# Designing a minibinder against ChrR

Our target is the bacterial transcription negative regulator ChrR.

Target sequence: MKNRASHLSLTPDAIADIPESEWQDFRPGVSLYPLHGEPPGRQSSALLRYQPGASVPGHTHLGVEHIFVIQGSQEDENGYYPTGTLLISPIGSSHHVTSVEGCIVLAVWSDGIQVE

Starting minibinder: NMSLPQQIADTRRYIAAARRALVNLRRMLRENQRRTREARRRGAPRAEQERNARDGREIRGKIAYVERRLREAQQELRELLARA

Computed backbone of the complex, before any changes:
Amino acid sequence: MKNRASHLSLTPDAIADIPESEWQDFRPGVSLYPLHGEPPGRQSSALLRYQPGASVPGHTHLGVEHIFVIQGSQEDENGYYPTGTLLISPIGSSHHVTSVEGCIVLAVWSDGIQVE
Amino acid sequence: NMSLPQQIADTRRYIAAARRALVNLRRMLRENQRRTREARRRGAPRAEQERNARDGREIRGKIAYVERRLREAQQELRELLARA
């Protein structure tokens, strides 16, 4: 008898146990673990993992982007965003994001991003 | 709204993190430089060589950013200690 799951859950322990082979390279020092859709595209989500000092350079949001800081911190020109911060970036905005400490964040995209 | 001792502790923590980030970034740059040389030696496709060059520029930019933030944090720490 197979188990039927009605939803997907990711606890902190489950995130810590994600095999290294399942993280995809995204940018230097930034890895992506897909959760839904084809991230970072339309109607998609992923975990992003930043090594200390890594960043995603300027990119334009094609729709709303939600970033939730699960571990560590991020920063940009506007501030410092510790664990537990939810960042909501509107359509058409762009920014350069750095994680000096390193971090893991949840990213959710309505229409994705365009990396320059 | 934070006490002076807490501000000092937070600034020291950030300085330590910035130093660790620079160690990691410099390692990443060395790895990128190795990949760049290997790709050139192998005659890798133009697209791969261009990606390596882009990655190298990005890593150098990150180093410069963190170095600036480290200097700013060190100056902030000096100012906080002068008030103590």
């Amino acid at each position: 008898m197979k188990n039927r799951a009605s939803h997907l859950s990711l606890t902190p322990d489950a995130i810590a146990d994600i095999p290294e082979s399942e993280w995809q390279d995204f940018r230097p020092g930034v890895s992506l673990y897909p959760l839904h859709g084809e991230p970072p595209g339309r109607q998609s989500s992923a975990l992003l993992r930043y090594q200390p000092g890594a960043s995603v350079p300027g990119h334009t949001h094609l729709g709303v982007e939600h970033i939730f800081v699960i571990q560590g911190s991020q920063e940009d020109e506007n501030g410092y965003y510790p664990t537990g911060t939810l960042l909501i970036s509107p359509i058409g905005s762009s920014h350069h994001v750095t994680s000096v400490e390193g971090c893991i964040v949840l990213a959710v995209w309505s229409d994705g991003i365009q990396v320059e | 709204n934070m006490s002076l001792p807490q501000q000092i502790a937070d600034t020291r923590r950030y300085i330590a993190a910035a130093r660790r980030a620079l160690v990691n970034l410099r390692r990443m740059l060395r790895e990128n430089q190795r990949r760049t040389r290997e790709a050139r030696r192998r005659g890798a496709p133009r697209a791969e060589q261009e990606r390596n060059a882009r990655d190298g520029r990005e890593i150098r930019g990150k180093i410069a950013y963190v170095e600036r933030r480290l200097r700013e944090a060190q100056q902030e720490l000096r100012e906080l200690l002068a008030r103590a």

Every structure and every change in binding here comes from prediction, and none from measurement.

## Around the target's Glu101 and Arg27

We begin on helix 1 with R13E, and the predicted effect is strongly negative. In the parent, meaning our best design so far, Arg13 forms a salt bridge with the target's Glu101. With glutamate there, the binder cannot be placed reliably on the target. Reversing the charge plausibly turns attraction into repulsion, and we keep arginine.

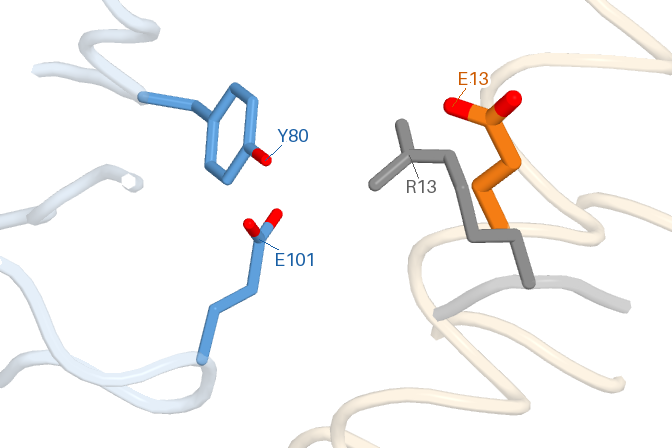
R13E beside the target's Tyr80 and Glu101, with the old side chain in gray, the new one in orange and target residues in blue. Here and below, any dashes link polar atoms that lie close in one sampled model; a bond that most other predictions lack is treated as absent in the text.

On helix 2, R51K is predicted to be beneficial. Neither arginine nor lysine makes lasting contact with ChrR here. Nearby, though, the binder's Arg54 no longer sits close to the target's Arg27. Separating those positive charges may account for the gain, although the link is indirect. This variant becomes the parent.

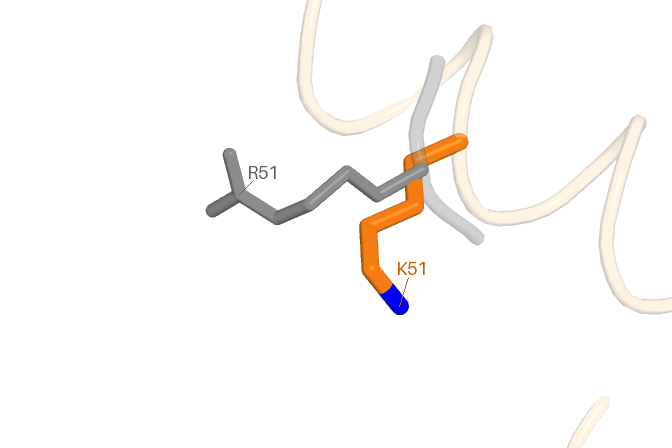
R51K, with no target residue near enough to be drawn.

Further along that helix, E58Y is expected to be a much weaker binder. The parent's Glu58 pairs with the target's Arg27 and rests against its Pro28 and Pro57. The tyrosine variant has no dependable bound structure, perhaps because a bulky, neutral ring cannot stand in for a salt bridge.

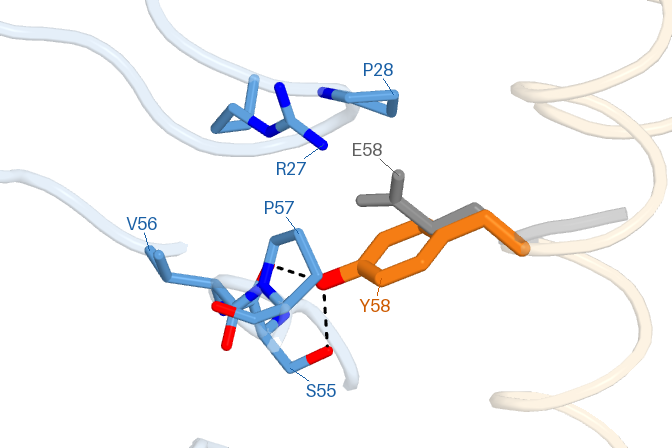
E58Y among the target's Arg27, Pro28, Ser55, Val56 and Pro57.

What about E58D? Predicted binding is again much weaker. Aspartate keeps the charge but is one methylene shorter, and it holds on to none of glutamate's partners. On helix 1, the binder's Ala21, Asn24 and Met28 also lose contacts, although Tyr14 now meets the target's Glu101. Reach appears to matter along with charge, so Glu58 stays.

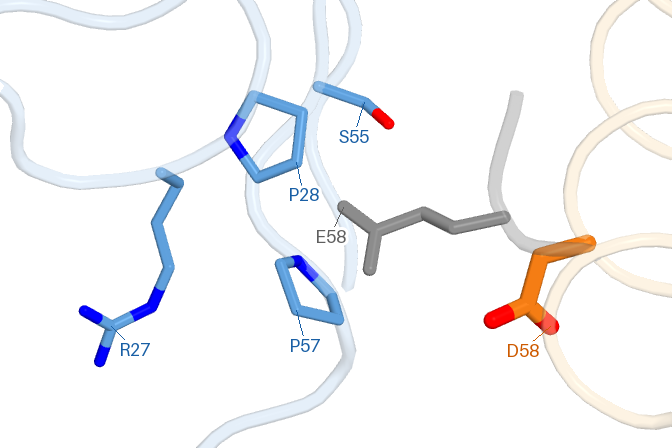
E58D with the target's Arg27, Pro28, Ser55 and Pro57.

## Helix 1 and the target's proline loops

Now we take N24M, which is expected to reduce affinity sharply. The binder's Asn24 hydrogen-bonds to the backbone of the target's Pro52. Methionine cannot donate that bond and finds no stable contact of its own, while Leu25 and Met28 on the same helix lose their packing. This exposed backbone seems to call for a polar partner, and we retain asparagine.

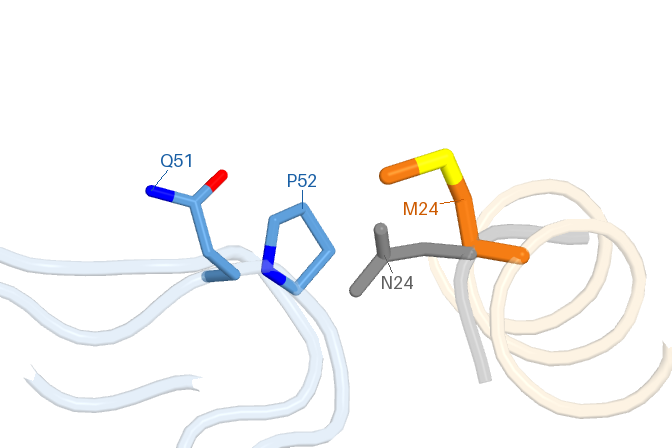
N24M next to the target's Gln51 and Pro52.

One residue along, L25W is predicted to be deleterious. Leu25 lies against the target's Gly53. Tryptophan keeps that contact, extends to Ala54 and hydrogen-bonds to the Pro52 backbone, and the binder also gains contacts with the target's Glu101. But look at the neighbours: the binder's Asn24 loses its backbone bond, while Ala21 and Met28 give up some packing. The large ring probably costs them more than it contributes, so the parent stands.

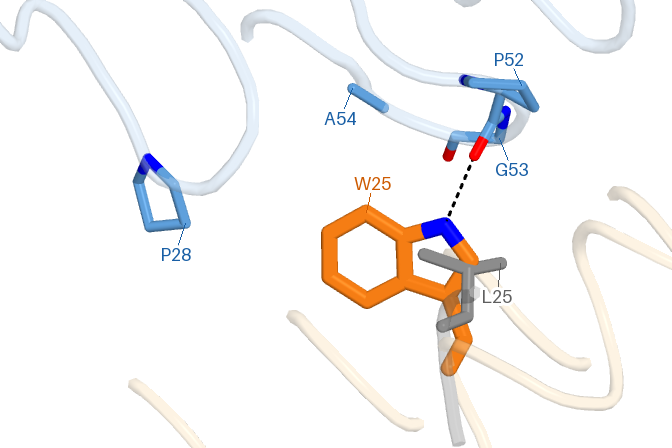
L25W with the target's Pro28, Pro52, Gly53 and Ala54.

With M28I, the predicted effect is strongly negative. The binder's Met28 lies across the target loop formed by Pro28 and Gly29, whereas the variant yields no trustworthy complex. Isoleucine is hydrophobic too, but it is shorter and branches near the backbone, so it may be unable to follow the loop as flexible methionine does.

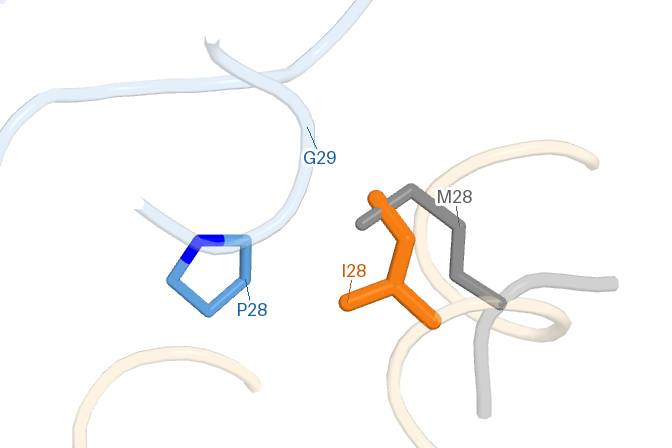
M28I facing the target's Pro28 and Gly29.

At the same position, M28D is expected to be a far weaker binder. Once more, its placement on the target is uncertain. Aspartate offers a short, charged side chain to a proline and a glycine, which have no charge to complement it. Together these variants suggest a need for nonpolar length and flexibility, and Met28 remains.

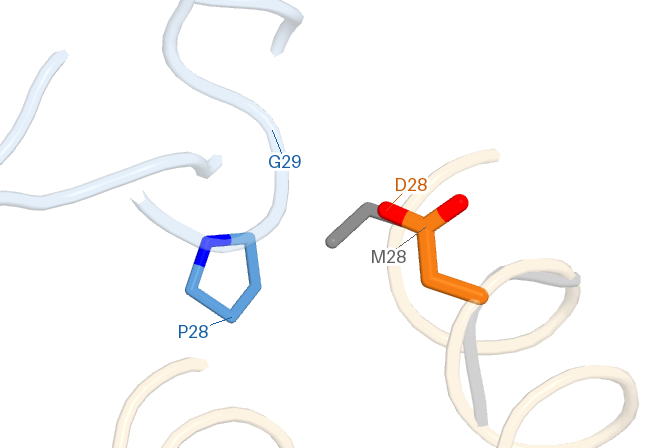
M28D laid onto the parent's pose, beside the target's Pro28 and Gly29.

We return to position 25 with L25Y, and predicted binding is much weaker. Tyrosine touches the target's Gly53, as leucine does, and adds a hydrogen bond to its backbone. However, the binder shifts. Its Tyr14 and Ala17 gain contacts, but Ala21 leaves the target's Pro52 and Val100, and Asn24 loses its bond to Pro52. As with tryptophan, an aromatic ring seems to unseat the neighbours, so we set this variant aside.

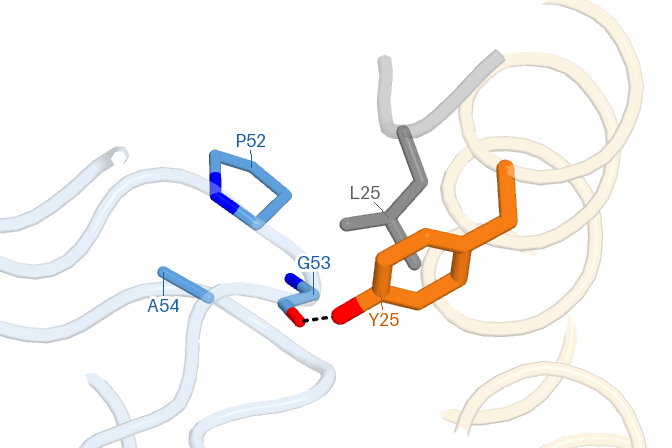
L25Y near the target's Pro52, Gly53 and Ala54.

Farther down helix 1, E38R is predicted to be neutral. Neither side chain engages ChrR consistently, which probably explains why even a charge reversal makes so little difference. We do not carry it forward.

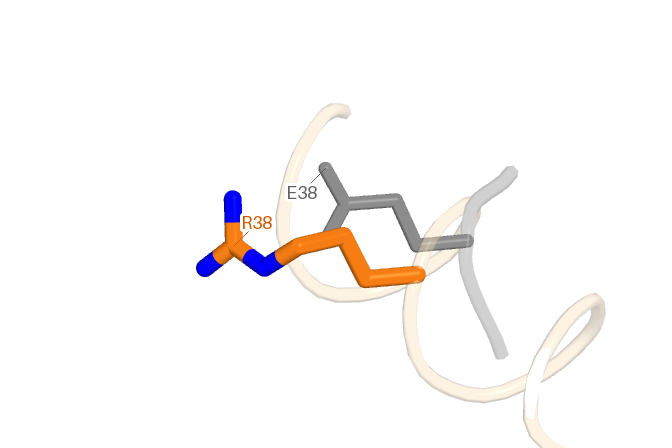
E38R, with no target residue within drawing range.

## Between the target's Gly53 and Glu101

On helix 2, K62Q is expected to enhance affinity greatly. Lys62 sits against the target's Ala54 and Ser55 and hydrogen-bonds to the serine. Glutamine keeps the Ser55 interactions and adds hydrogen bonds to the target's His96, Thr98 and Gly53 backbone. An amide can both donate and accept, whereas lysine only donates, so glutamine may suit this polar patch better. Our parent is now R51K/K62Q.

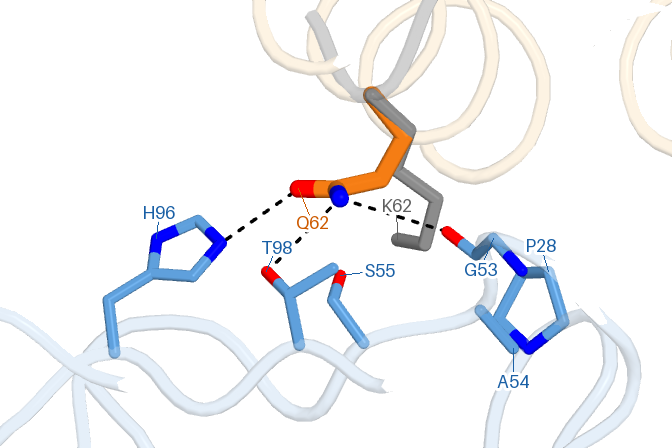
K62Q among the target's Gly53, Ala54, Ser55, His96 and Thr98.

In that background we try L25V, and the predicted effect is positive. Valine preserves leucine's contact with the target's Gly53 using a smaller side chain. Meanwhile the binder's Gln62 rearranges, trading the target's Gly53 and Ser55 for a hydrogen bond to the Pro28 backbone and packing against Ala54. Less bulk may let the surrounding residues settle, which would also fit the aromatic variants. We carry R51K/K62Q/L25V forward.

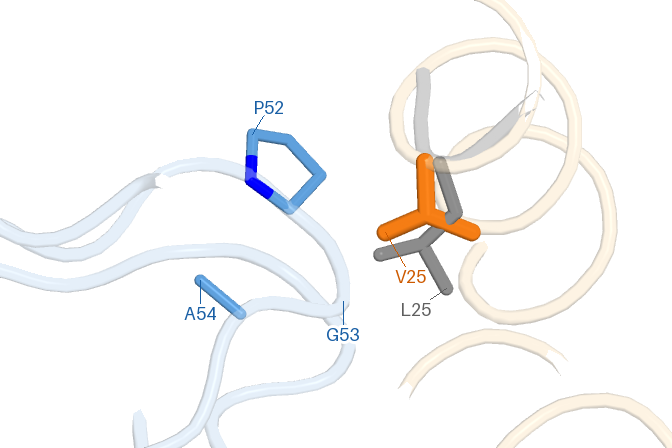
L25V beside the target's Pro52, Gly53 and Ala54.

Next comes Q62S, which leaves predicted binding about the same. In place of glutamine's contacts with the target's Pro28 and Ala54, serine hydrogen-bonds to Ser55. The binder's Glu58 also slips off the target's Pro28. A small, neutral polar group can apparently do a comparable job through a different partner, but with no gain, the parent keeps glutamine.

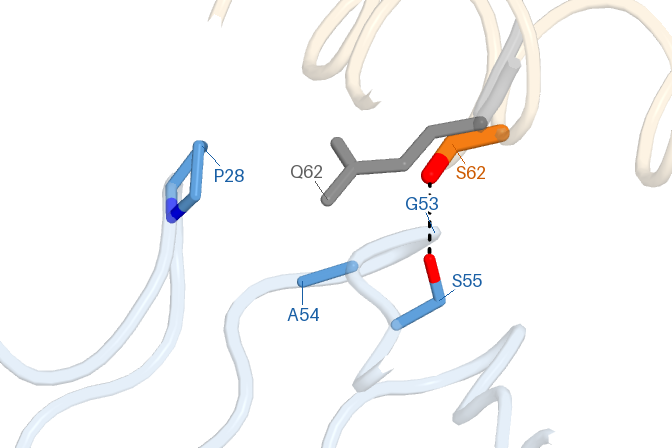
Q62S with the target's Pro28, Gly53, Ala54 and Ser55.

Back on helix 1, A17E is predicted to be neutral. Ala17 leans on the target's Glu101, and glutamate maintains that contact while bringing like charges together. You might expect a penalty, and the contacts do not explain its absence. We stay with alanine.

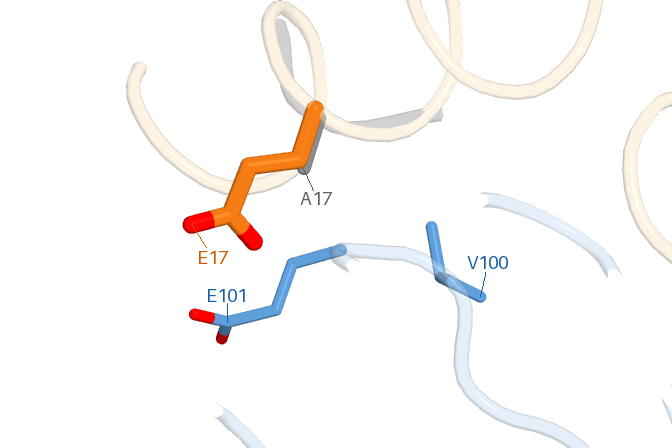
A17E next to the target's Val100 and Glu101.

A turn of helix away, A21V is expected to reduce affinity severely. Ala21 nestles against the target's Pro52 and Val100, and with valine no convincing bound arrangement emerges. The likely reading is that this space fits a methyl group and little more, so the mutation is dropped.

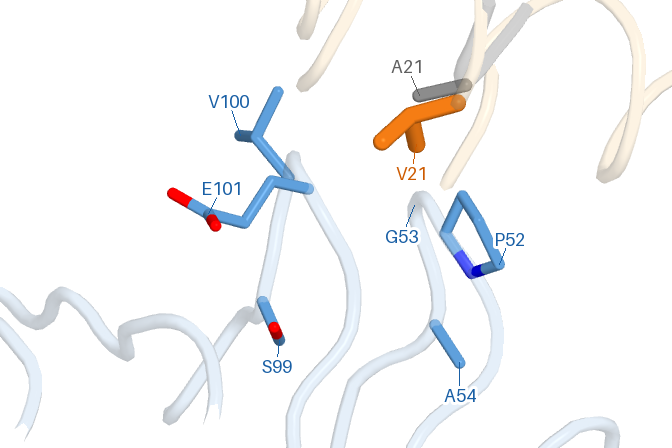
A21V laid onto the parent's pose, among target residues including Pro52, Gly53 and Val100.

For Q62V, on helix 2, predicted binding is far weaker. Glutamine's contacts with the target's Pro28 and Ala54 disappear, and valine only grazes Gly53, Ser55, His96 and Thr98. The binder's Asn24 and Met28 lose contacts too, though Tyr14 picks up the target's Glu101. Since serine is tolerated, shortness alone is an unlikely cause; valine's branching or its lack of a hydrogen-bonding group fits better. Gln62 stays.

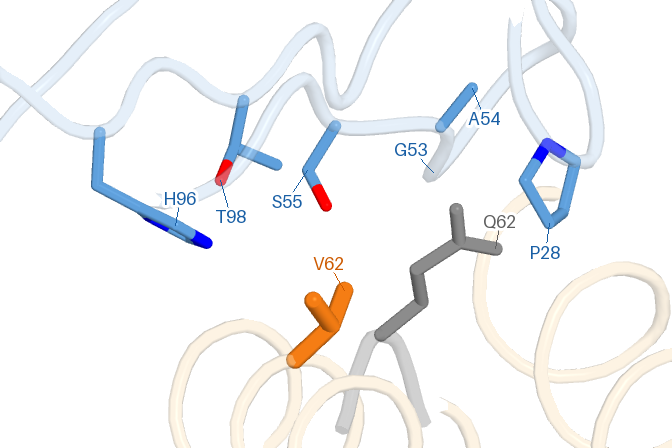
Q62V among the target's Pro28, Gly53, Ala54, Ser55, His96 and Thr98.

On helix 1 again, A21H is predicted to be highly deleterious. Where alanine fits against the target's Pro52 and Val100, histidine leaves us without a reliable model of the complex. Its chemistry is quite unlike valine's, yet both are larger than alanine, which points to crowding. The parent is unchanged.

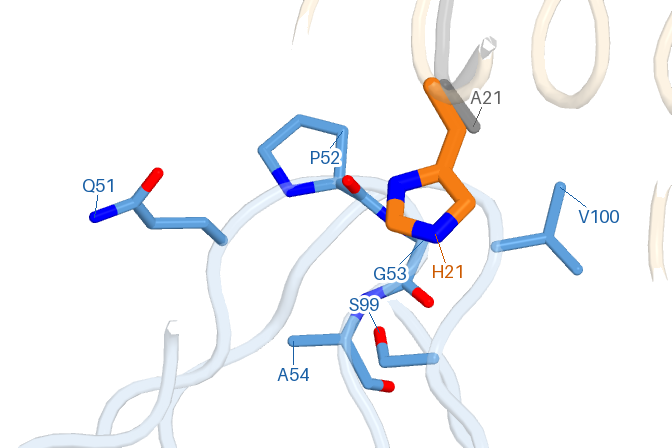
A21H laid onto the parent's pose, among target residues including Gln51, Pro52 and Val100.

## The interface as a whole

Our best design overall is R51K/K62Q/L25V. It is expected to be a much stronger binder than the starting design, and its interface is modelled with confidence.

Final sequence: NMSLPQQIADTRRYIAAARRALVNVRRMLRENQRRTREARRRGAPRAEQEKNARDGREIRGQIAYVERRLREAQQELRELLARA

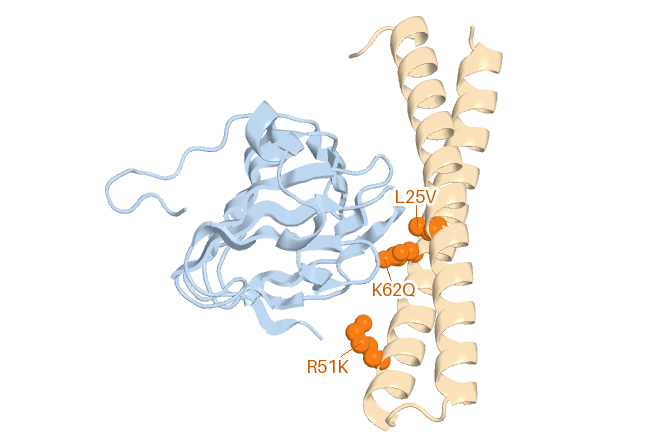
The final complex, with ChrR in pale blue, the binder in pale orange and the side chains changed by R51K/K62Q/L25V as orange spheres.

So what does ChrR want from a binder? On helix 1, the predictions favor closely sized nonpolar side chains: alanine at 21 against the target's Pro52 and Val100, compact valine at 25 over Gly53, and flexible methionine at 28 across Pro28 and Gly29. Among them, the binder's Asn24 supplies an amide for the target's Gln51 and Pro52 backbone.

On helix 2, they favor glutamate at 58, long enough to reach the target's Arg27, and a neutral hydrogen-bonding residue at 62, either glutamine or serine. Lysine is preferred to arginine at 51, apparently through an indirect effect.

Other modelled contacts remain untested by mutation. The binder's Tyr14, Tyr65 and Arg69 gather around the target's Glu75, its Asp55 and Ile59 meet the target's Pro28, and its own Arg27 hydrogen-bonds to the target's Gln51.

The predictions disfavor extra bulk at binder position 21, methionine at 24, aromatic rings at 25, isoleucine or aspartate at 28, aspartate or tyrosine at 58, and valine at 62. They also disfavor glutamate at 13, even though Arg13's salt bridge is absent from the final model, while tolerating it at 17. Above all, they favor side chains that fit without displacing the contacts their neighbours already make.